Designing a minibinder against archaeal ribosomal protein uL24

The target was the large ribosomal subunit protein uL24 from Archaea.

Target sequence: MKKTTSQQARKQRKWRANAPLHKRQKMVSAPLSEEIKKKYKRNALPVRKKDTVKIMRGNMRGHTGEVVRVDLKTLKIFVHGVTAKKADGKDKERPIDPSNVQIIELSEEDKKRREVLSRKLEAK

Starting minibinder: GEEEERRILERFIDLLNQAIEMVSDEEKRAKIRRVIELLRERGPDAYEDIAELVGGDDDVAYIVQYAMFLVMEEANQ

The predicted pose of the binder on its target:
Amino acid sequence: MKKTTSQQARKQRKWRANAPLHKRQKMVSAPLSEEIKKKYKRNALPVRKKDTVKIMRGNMRGHTGEVVRVDLKTLKIFVHGVTAKKADGKDKERPIDPSNVQIIELSEEDKKRREVLSRKLEAK
Amino acid sequence: GEEEERRILERFIDLLNQAIEMVSDEEKRAKIRRVIELLRERGPDAYEDIAELVGGDDDVAYIVQYAMFLVMEEANQ
Repeated sequence: MKKTTSQQARKQRKWRANAPLHKRQKMVSAPLSEEIKKKYKRNALPVRKKDTVKIMRGNMRGHTGEVVRVDLKTLKIFVHGVTAKKADGKDKERPIDPSNVQIIELSEEDKKRREVLSRKLEAK
Repeated sequence: GEEEERRILERFIDLLNQAIEMVSDEEKRAKIRRVIELLRERGPDAYEDIAELVGGDDDVAYIVQYAMFLVMEEANQ
């Protein structure tokens, strides 16, 4: 029994194409508030630690807080004040899907870096 | 097409090479070079390894994310 068609297609895609790139992209981005959209002329940006986000869906809808961590393996973010209690009574930060938040303020330490990085990469 | 997808990967690598010029910290530069090596060796199959490699450095992680964001934005136009 031959599975050559499936293996050949996968081999060719790996060899010649980045179609898996779109399906395998490891990007944690979130929509921007209207103010930030106008400044950066984009609808979304990758989320960074210390950005301020607003939860747009779920039982924490309306909550704002700083991003305390971005997990690129699970593609989740963690926001200050969004936690769940563990069995030992300590709070554990609850992972949040970045599609459910809106970036309302960029981190201050990173504003200069983002502006420089954006202009240099976009100019090419 | 498949040639266009190869061009997307090459564009991503090109942006990462340019980003190294903006980083003075040699450890961060080395991490970005390692990301580029992984991309050249494994293409899209490298992304889990890349996520693990850069996940401990917020600066490098963001640089990689932003470059990918720009590449995908270009590809979707």

All structures and binding outcomes here are computed predictions, not measurements.

The first mutant changed binder Tyr47 to His and Phe69 to Leu, and was computed to be favorable. Tyr47 had rested against target Arg24 and Lys26, while His only grazed that area. Leu69, on the binder's fourth helix, kept target Met27, Arg42 and Pro46 but released Ala44 and Leu45. Binder Tyr66 gained a hydrogen bond to target Glu122, so smaller side chains may have let the helix settle. Both mutations entered the running best.

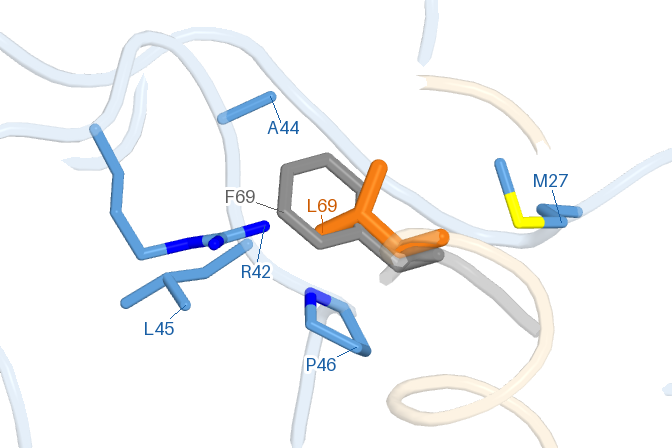
Phe69 to Leu near target Met27, Arg42 and Pro46, with the old side chain gray, the new one orange and target residues blue. Each close-up shows one of several predicted models, with close polar atoms joined by dashes; the discussion ignores those that don't recur across predictions.

Ile32 to Leu with Ala61 to Gln was computed to be neutral, leaving the running best unchanged. Position 32 made no lasting target contact either way. The longer Gln61 packed against target Leu72, which Ala had only brushed, but binder Phe12 lost its packing with target Leu21.

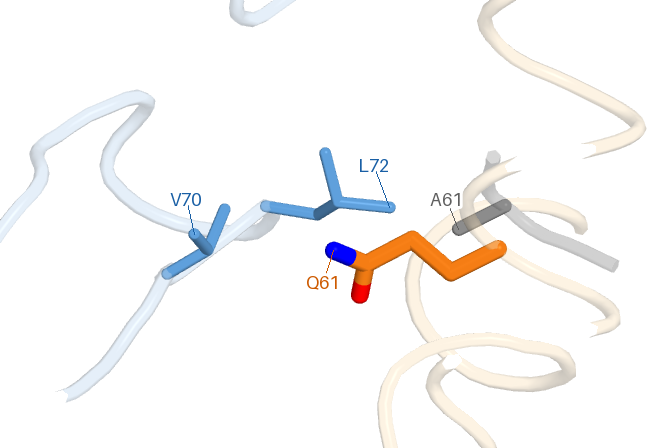
Ala61 to Gln beside target Val70 and Leu72.

Changing His47 to Gly and Ala51 to Leu was computed to be strongly unfavorable, and no reliable binding arrangement emerged. Both sit on the binder's third helix, where Ala51 had fitted against target Leu72 and Lys73. Leucine may have crowded that spot, or glycine may have loosened the helix.

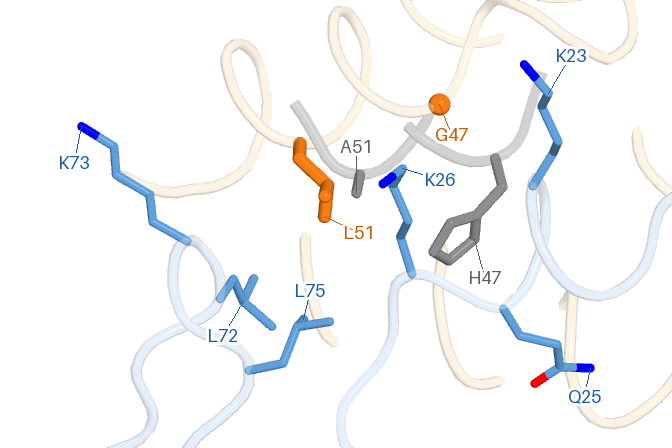
Ala51 to Leu and His47 to Gly near target Lys26, Leu72 and Lys73.

Gln18 to Arg, paired with Ala61 to Gln, was computed to be favorable. On the first helix, Gln18 had hardly reached the target, whereas Arg lay against target Leu121 and hydrogen bonded to the Ala123 backbone. Gln61 again met target Leu72. Since the earlier Gln61 mutant was neutral, arginine's reach seemed the likelier contributor. Both mutations were carried forward.

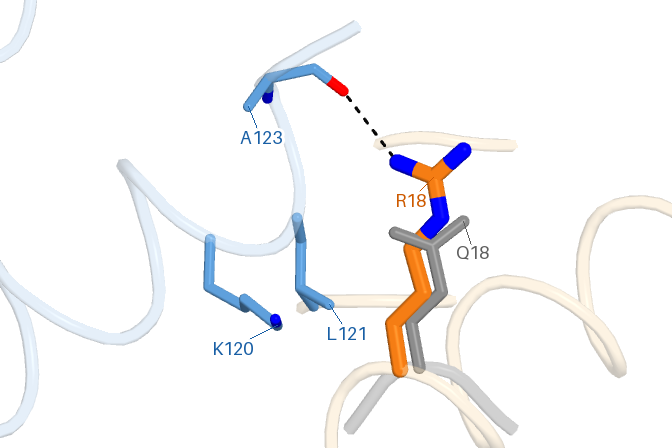
Gln18 to Arg beside target Lys120, Leu121 and Ala123.

The mutant with Glu5 to Lys and Ala67 to Val was computed to be unfavorable. Lys5 gave up the contact Glu had made with target Pro20, and Val67 stayed as marginal to target Leu121 as Ala had been. Binder Arg18 also lost its backbone partner. A positive charge may suit this lysine- and arginine-rich target poorly here.

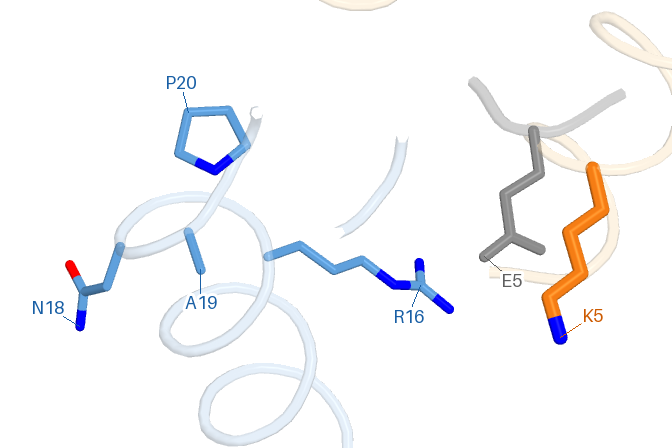
Glu5 to Lys near target Arg16 and Pro20.

Ile8 to Tyr together with Tyr66 to Thr was computed to be strongly unfavorable. Position 8 remained peripheral. Tyr66, however, had spanned target Leu45, Pro46, Leu117, Ser118 and Leu121, hydrogen bonding to Ser118 and Glu122. Thr retained only Leu117, probably because it is too short to fill the space or deliver its hydroxyl to those partners.

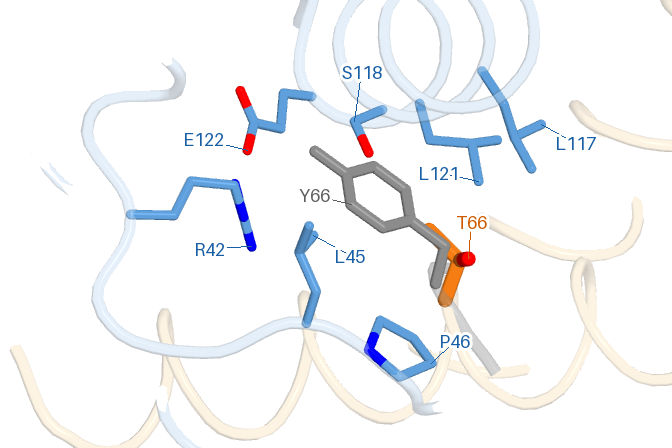
Tyr66 to Thr among target Leu45, Pro46, Leu117, Ser118, Leu121 and Glu122.

Replacing Glu73 with Gln and Ala75 with Gly was computed to be unfavorable. Glu73's salt bridge to target Arg42 became a hydrogen bond from an uncharged amide, usually a weaker attraction. Gly75 lost the contact Ala had made with target His22, and may also have frayed the helix end.

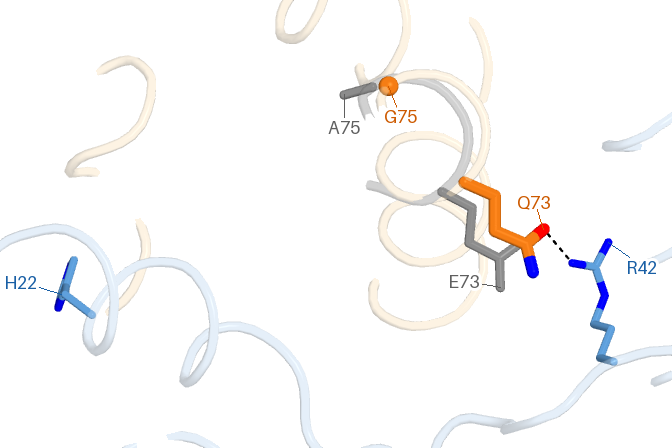
Glu73 to Gln and Ala75 to Gly with target Arg42 and His22.

For Gln61 to Glu plus Glu73 to His, the result was computed to be strongly unfavorable. Glu61 still packed against target Leu72, although it put a charge beside a hydrophobic residue. His73 had no stable contact, removing the salt bridge to target Arg42. Both mutants at position 73 thus hinted that its negative charge mattered.

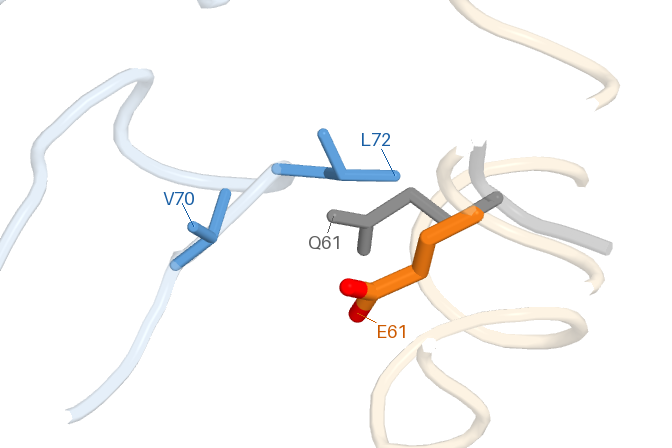
Gln61 to Glu beside target Val70 and Leu72.

Glu4 to Lys combined with Ile63 to Phe was computed to be unfavorable. Position 4 stayed clear of the target, and Phe63 met target Leu117 just as Ile had. The contacts offered no clear explanation.

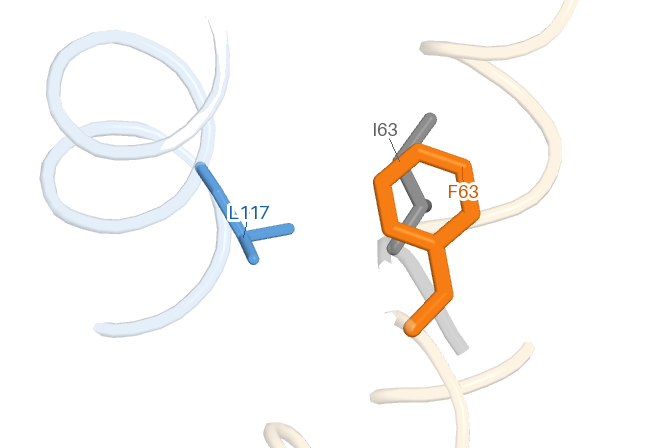
Ile63 to Phe against target Leu117.

A mutant carrying Glu5 to Arg, Leu69 to Ile and Ala75 to Leu was computed to be strongly unfavorable, with no trustworthy model of the complex. The original residues had touched target Pro20, the Met27, Arg42 and Pro46 patch, and His22, respectively. Isoleucine branches close to the backbone and may have fitted that patch badly, though any of the three could have been responsible.

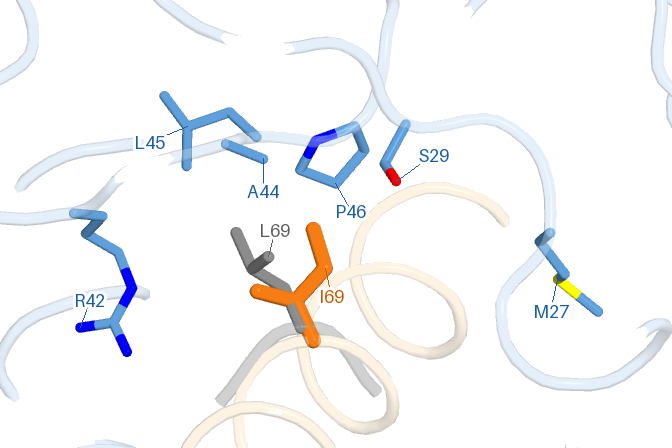
Leu69 to Ile near target Met27, Arg42 and Pro46.

Swapping Gln65 for Met and Ala67 for Gly was computed to be strongly unfavorable. Gln65 had hydrogen bonded to the backbone of target Lys26 and Val28. Met still packed against target Pro46 and Leu72 but has no amide to make those bonds. Gly67 lost a faint contact with target Leu121, and the binder shifted position.

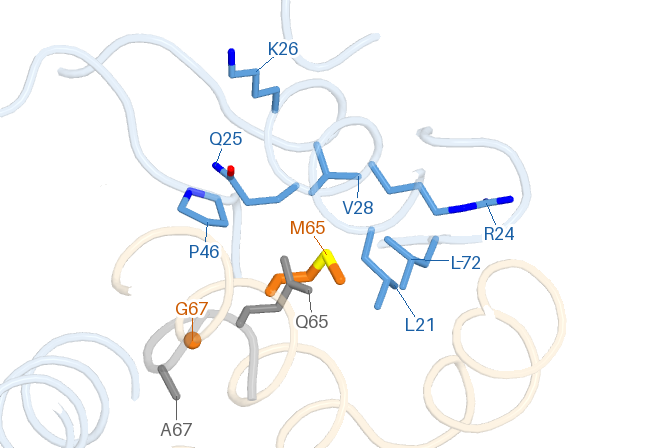
Gln65 to Met and Ala67 to Gly, with target Lys26, Val28, Pro46 and Leu72.

Three mutations on the first helix, Phe12 to Tyr, Asp14 to Glu and Met22 to Thr, were computed to be favorable. Neither Tyr12 nor Glu14 held a target contact, and Thr22 kept target Val116 and Lys120 while releasing Leu117. Elsewhere, binder Arg18 gained packing with target Lys120, and binder His47 hydrogen bonded to the target Leu72 backbone. The benefit may have been indirect. All three joined the running best.

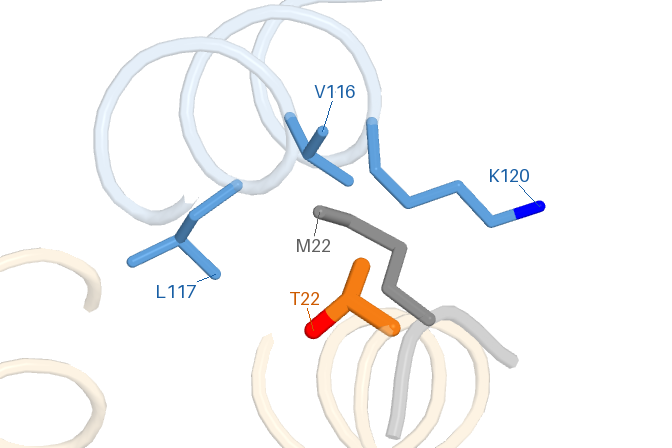
Met22 to Thr beside target Val116, Leu117 and Lys120.

Glu52 to Asp with Met68 to Ala was computed to be neutral and was not kept. Asp52 formed a salt bridge with target Lys73, which Glu had only skimmed, and Ala68 still touched target Met27. Binder Tyr66 lost a hydrogen bond it had acquired to target Arg42, so gains and losses may have cancelled.

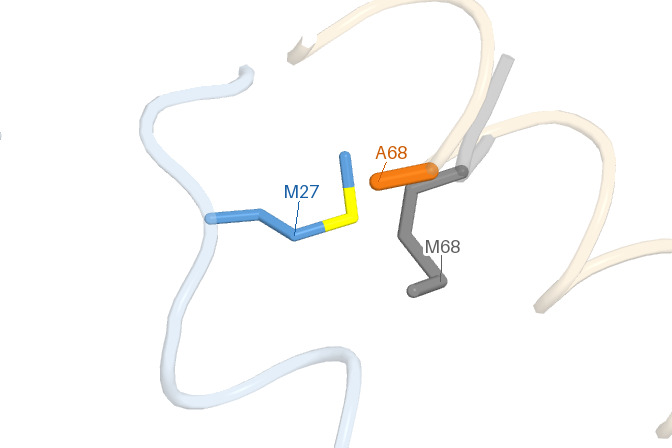
Met68 to Ala against target Met27.

Mutating Gln65 to Val and Tyr66 to Leu was computed to be strongly unfavorable. Val65 could not hydrogen bond to the target Val28 backbone. Leu66 touched only target Arg114 and Leu117, forfeiting tyrosine's broad packing and its bonds to Arg42, Ser118 and Glu122. The binder moved, suggesting that these polar groups had helped locate it.

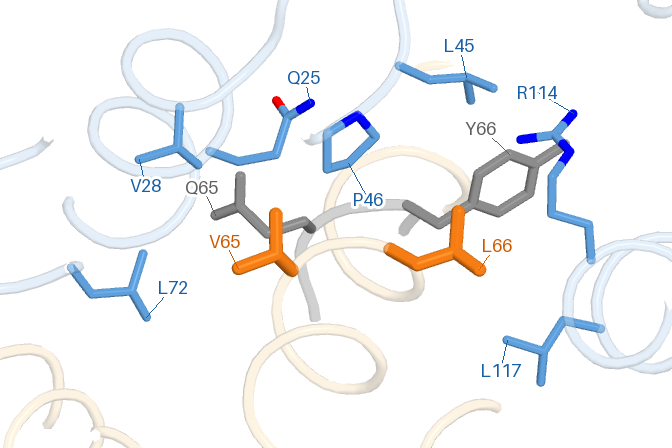
Tyr66 to Leu and Gln65 to Val near target Val28, Pro46, Leu72 and Leu117.

Pro44 to Lys, Gln61 to Asn and Asn76 to Arg were together computed to be strongly unfavorable. Position 44 traded target Trp15 for Leu21, the shorter Asn61 scarcely reached target Leu72, and position 76 remained unengaged. Binder His47 also lost its hydrogen bond. Proline's rigidity may have helped position the third helix, and the added positive charge may have been unwelcome.

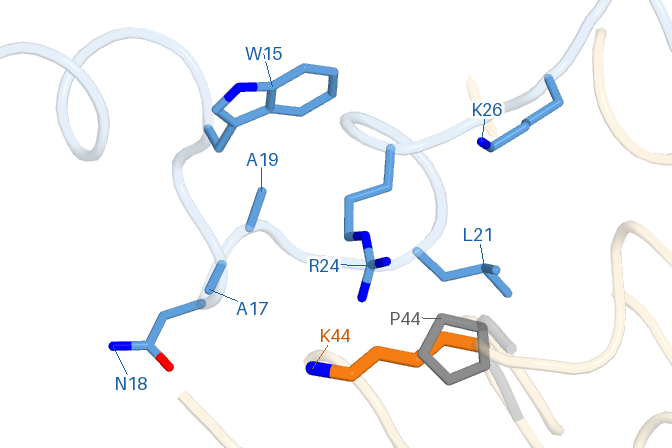
Pro44 to Lys near target Trp15 and Leu21.

Returning His47 to Tyr while changing Gln65 to Ile was computed to be unfavorable. Tyr47 kept the hydrogen bond to the target Leu72 backbone and leaned on Arg24 instead of Lys26. Ile65 lost target Met27 and the Val28 backbone bond, a bond that Met and Val had also failed to make.

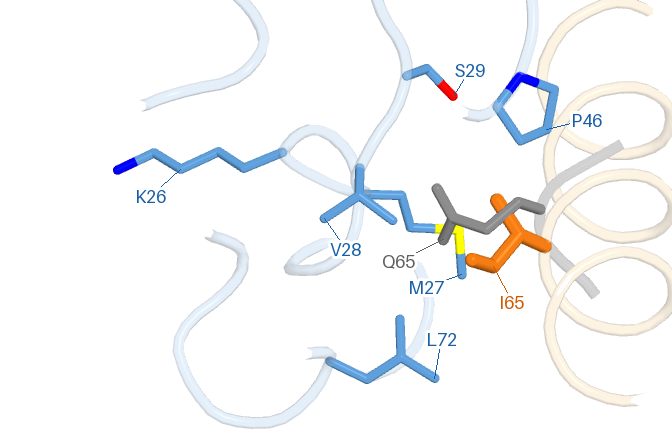
Gln65 to Ile near target Met27, Val28, Pro46 and Leu72.

The combination of Arg6 to Asp, Ile8 to Val and Ala19 to Leu was computed to be strongly unfavorable. Asp6 stayed off the interface, Val8 picked up target Leu21, and Leu19 pressed on target Leu117 and Leu121, which Ala had barely met. Binder Arg18 lost its packing with target Lys120, so the extra bulk may have displaced its neighbors.

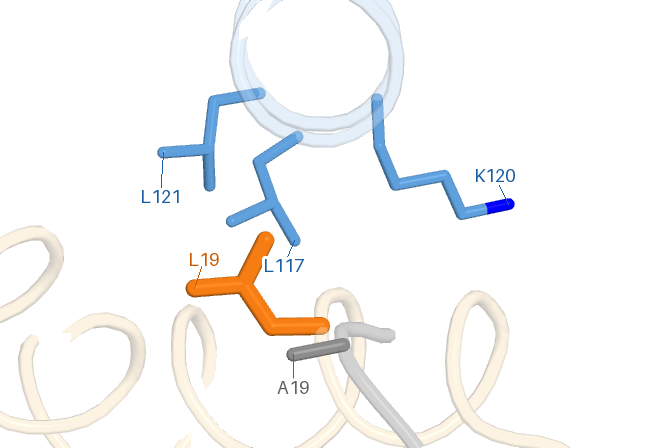
Ala19 to Leu beside target Leu117, Lys120 and Leu121.

Arg18 to Trp alongside Met68 to Pro was computed to be strongly unfavorable and yielded no dependable bound structure. Arg18 had engaged target Lys120 and the Ala123 backbone, while Met68 had rested on target Met27. Proline lacks the backbone hydrogen a helix needs and plausibly disrupted the fourth helix, though tryptophan may have contributed.

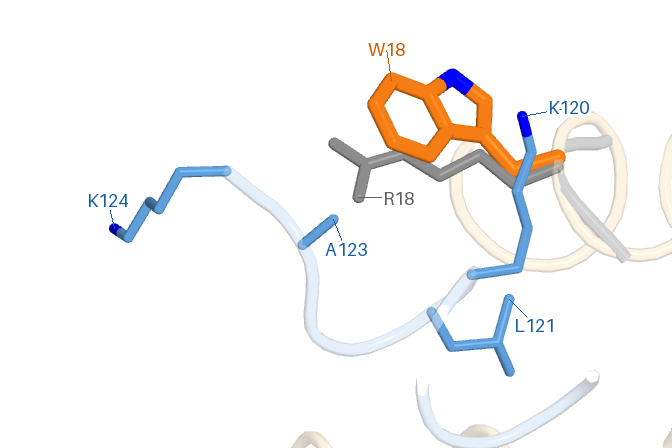
Arg18 to Trp, laid onto the earlier design's pose, near target Lys120 and Ala123.

His47 to Trp, Tyr62 to Trp and Asn76 to Met were computed to be strongly unfavorable as a set. Trp47 touched target Lys26 and Leu72 without histidine's hydrogen bond. Trp62 kept tyrosine's packing with target Pro46, Arg48, Arg114 and Leu117 and added a bond to the Pro46 backbone, while position 76 still made no contact. Binder Asp58 lost its backbone bond to target Arg48, perhaps because the larger rings disturbed the fit.

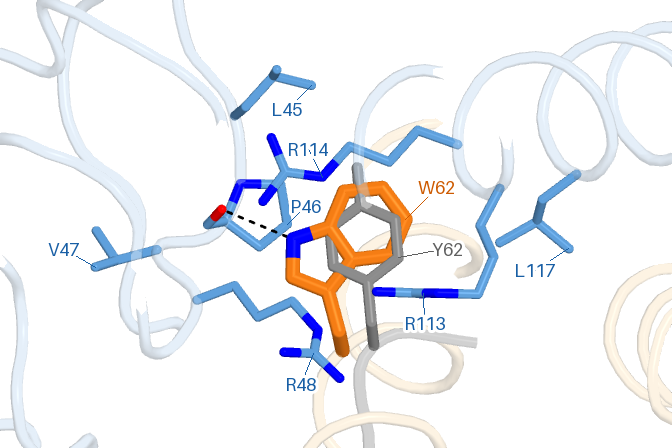
Tyr62 to Trp among target Pro46, Arg48, Arg114 and Leu117.

The best design overall carried Phe12 to Tyr, Asp14 to Glu, Gln18 to Arg, Met22 to Thr, Tyr47 to His, Ala61 to Gln and Phe69 to Leu. It was computed to be far more favorable than the starting design, with a confidently predicted interface.

Final minibinder: GEEEERRILERYIELLNRAIETVSDEEKRAKIRRVIELLRERGPDAHEDIAELVGGDDDVQYIVQYAMLLVMEEANQ

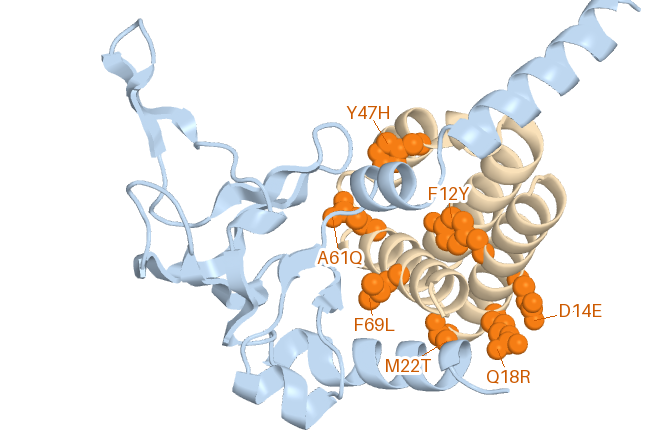
The final complex, with the target pale blue, the binder pale orange and side chains that differ from the start shown as orange spheres.

The predictions favored an interface built on the binder's fourth helix, with side chains that both pack and hydrogen bond. Chief among them were Gln65, reaching the target Val28 backbone, and Tyr66, bridging target Leu45 and Pro46 to Leu117, Ser118, Leu121 and Glu122. Around them, binder Tyr62, Ile63, Leu69 and Leu70 covered hydrophobic surface, and Gln61 reached target Leu72. Acidic binder residues met the target's positive charges: Asp59 with Arg48 and Arg113, Glu73 with Arg42, and Glu21 with Lys120. At the edges, the favored design had a long polar Arg18, a compact hydrogen-bonding His47 and small alanines at 19 and 51.

The predictions disfavored mutants that put hydrophobic residues at 65, shrank Tyr66, removed the charge at 73, enlarged those alanines, or introduced glycine or proline into the helices. Because mutations always came in groups, the recurring patterns at positions 65, 66 and 73 were the firmest guides.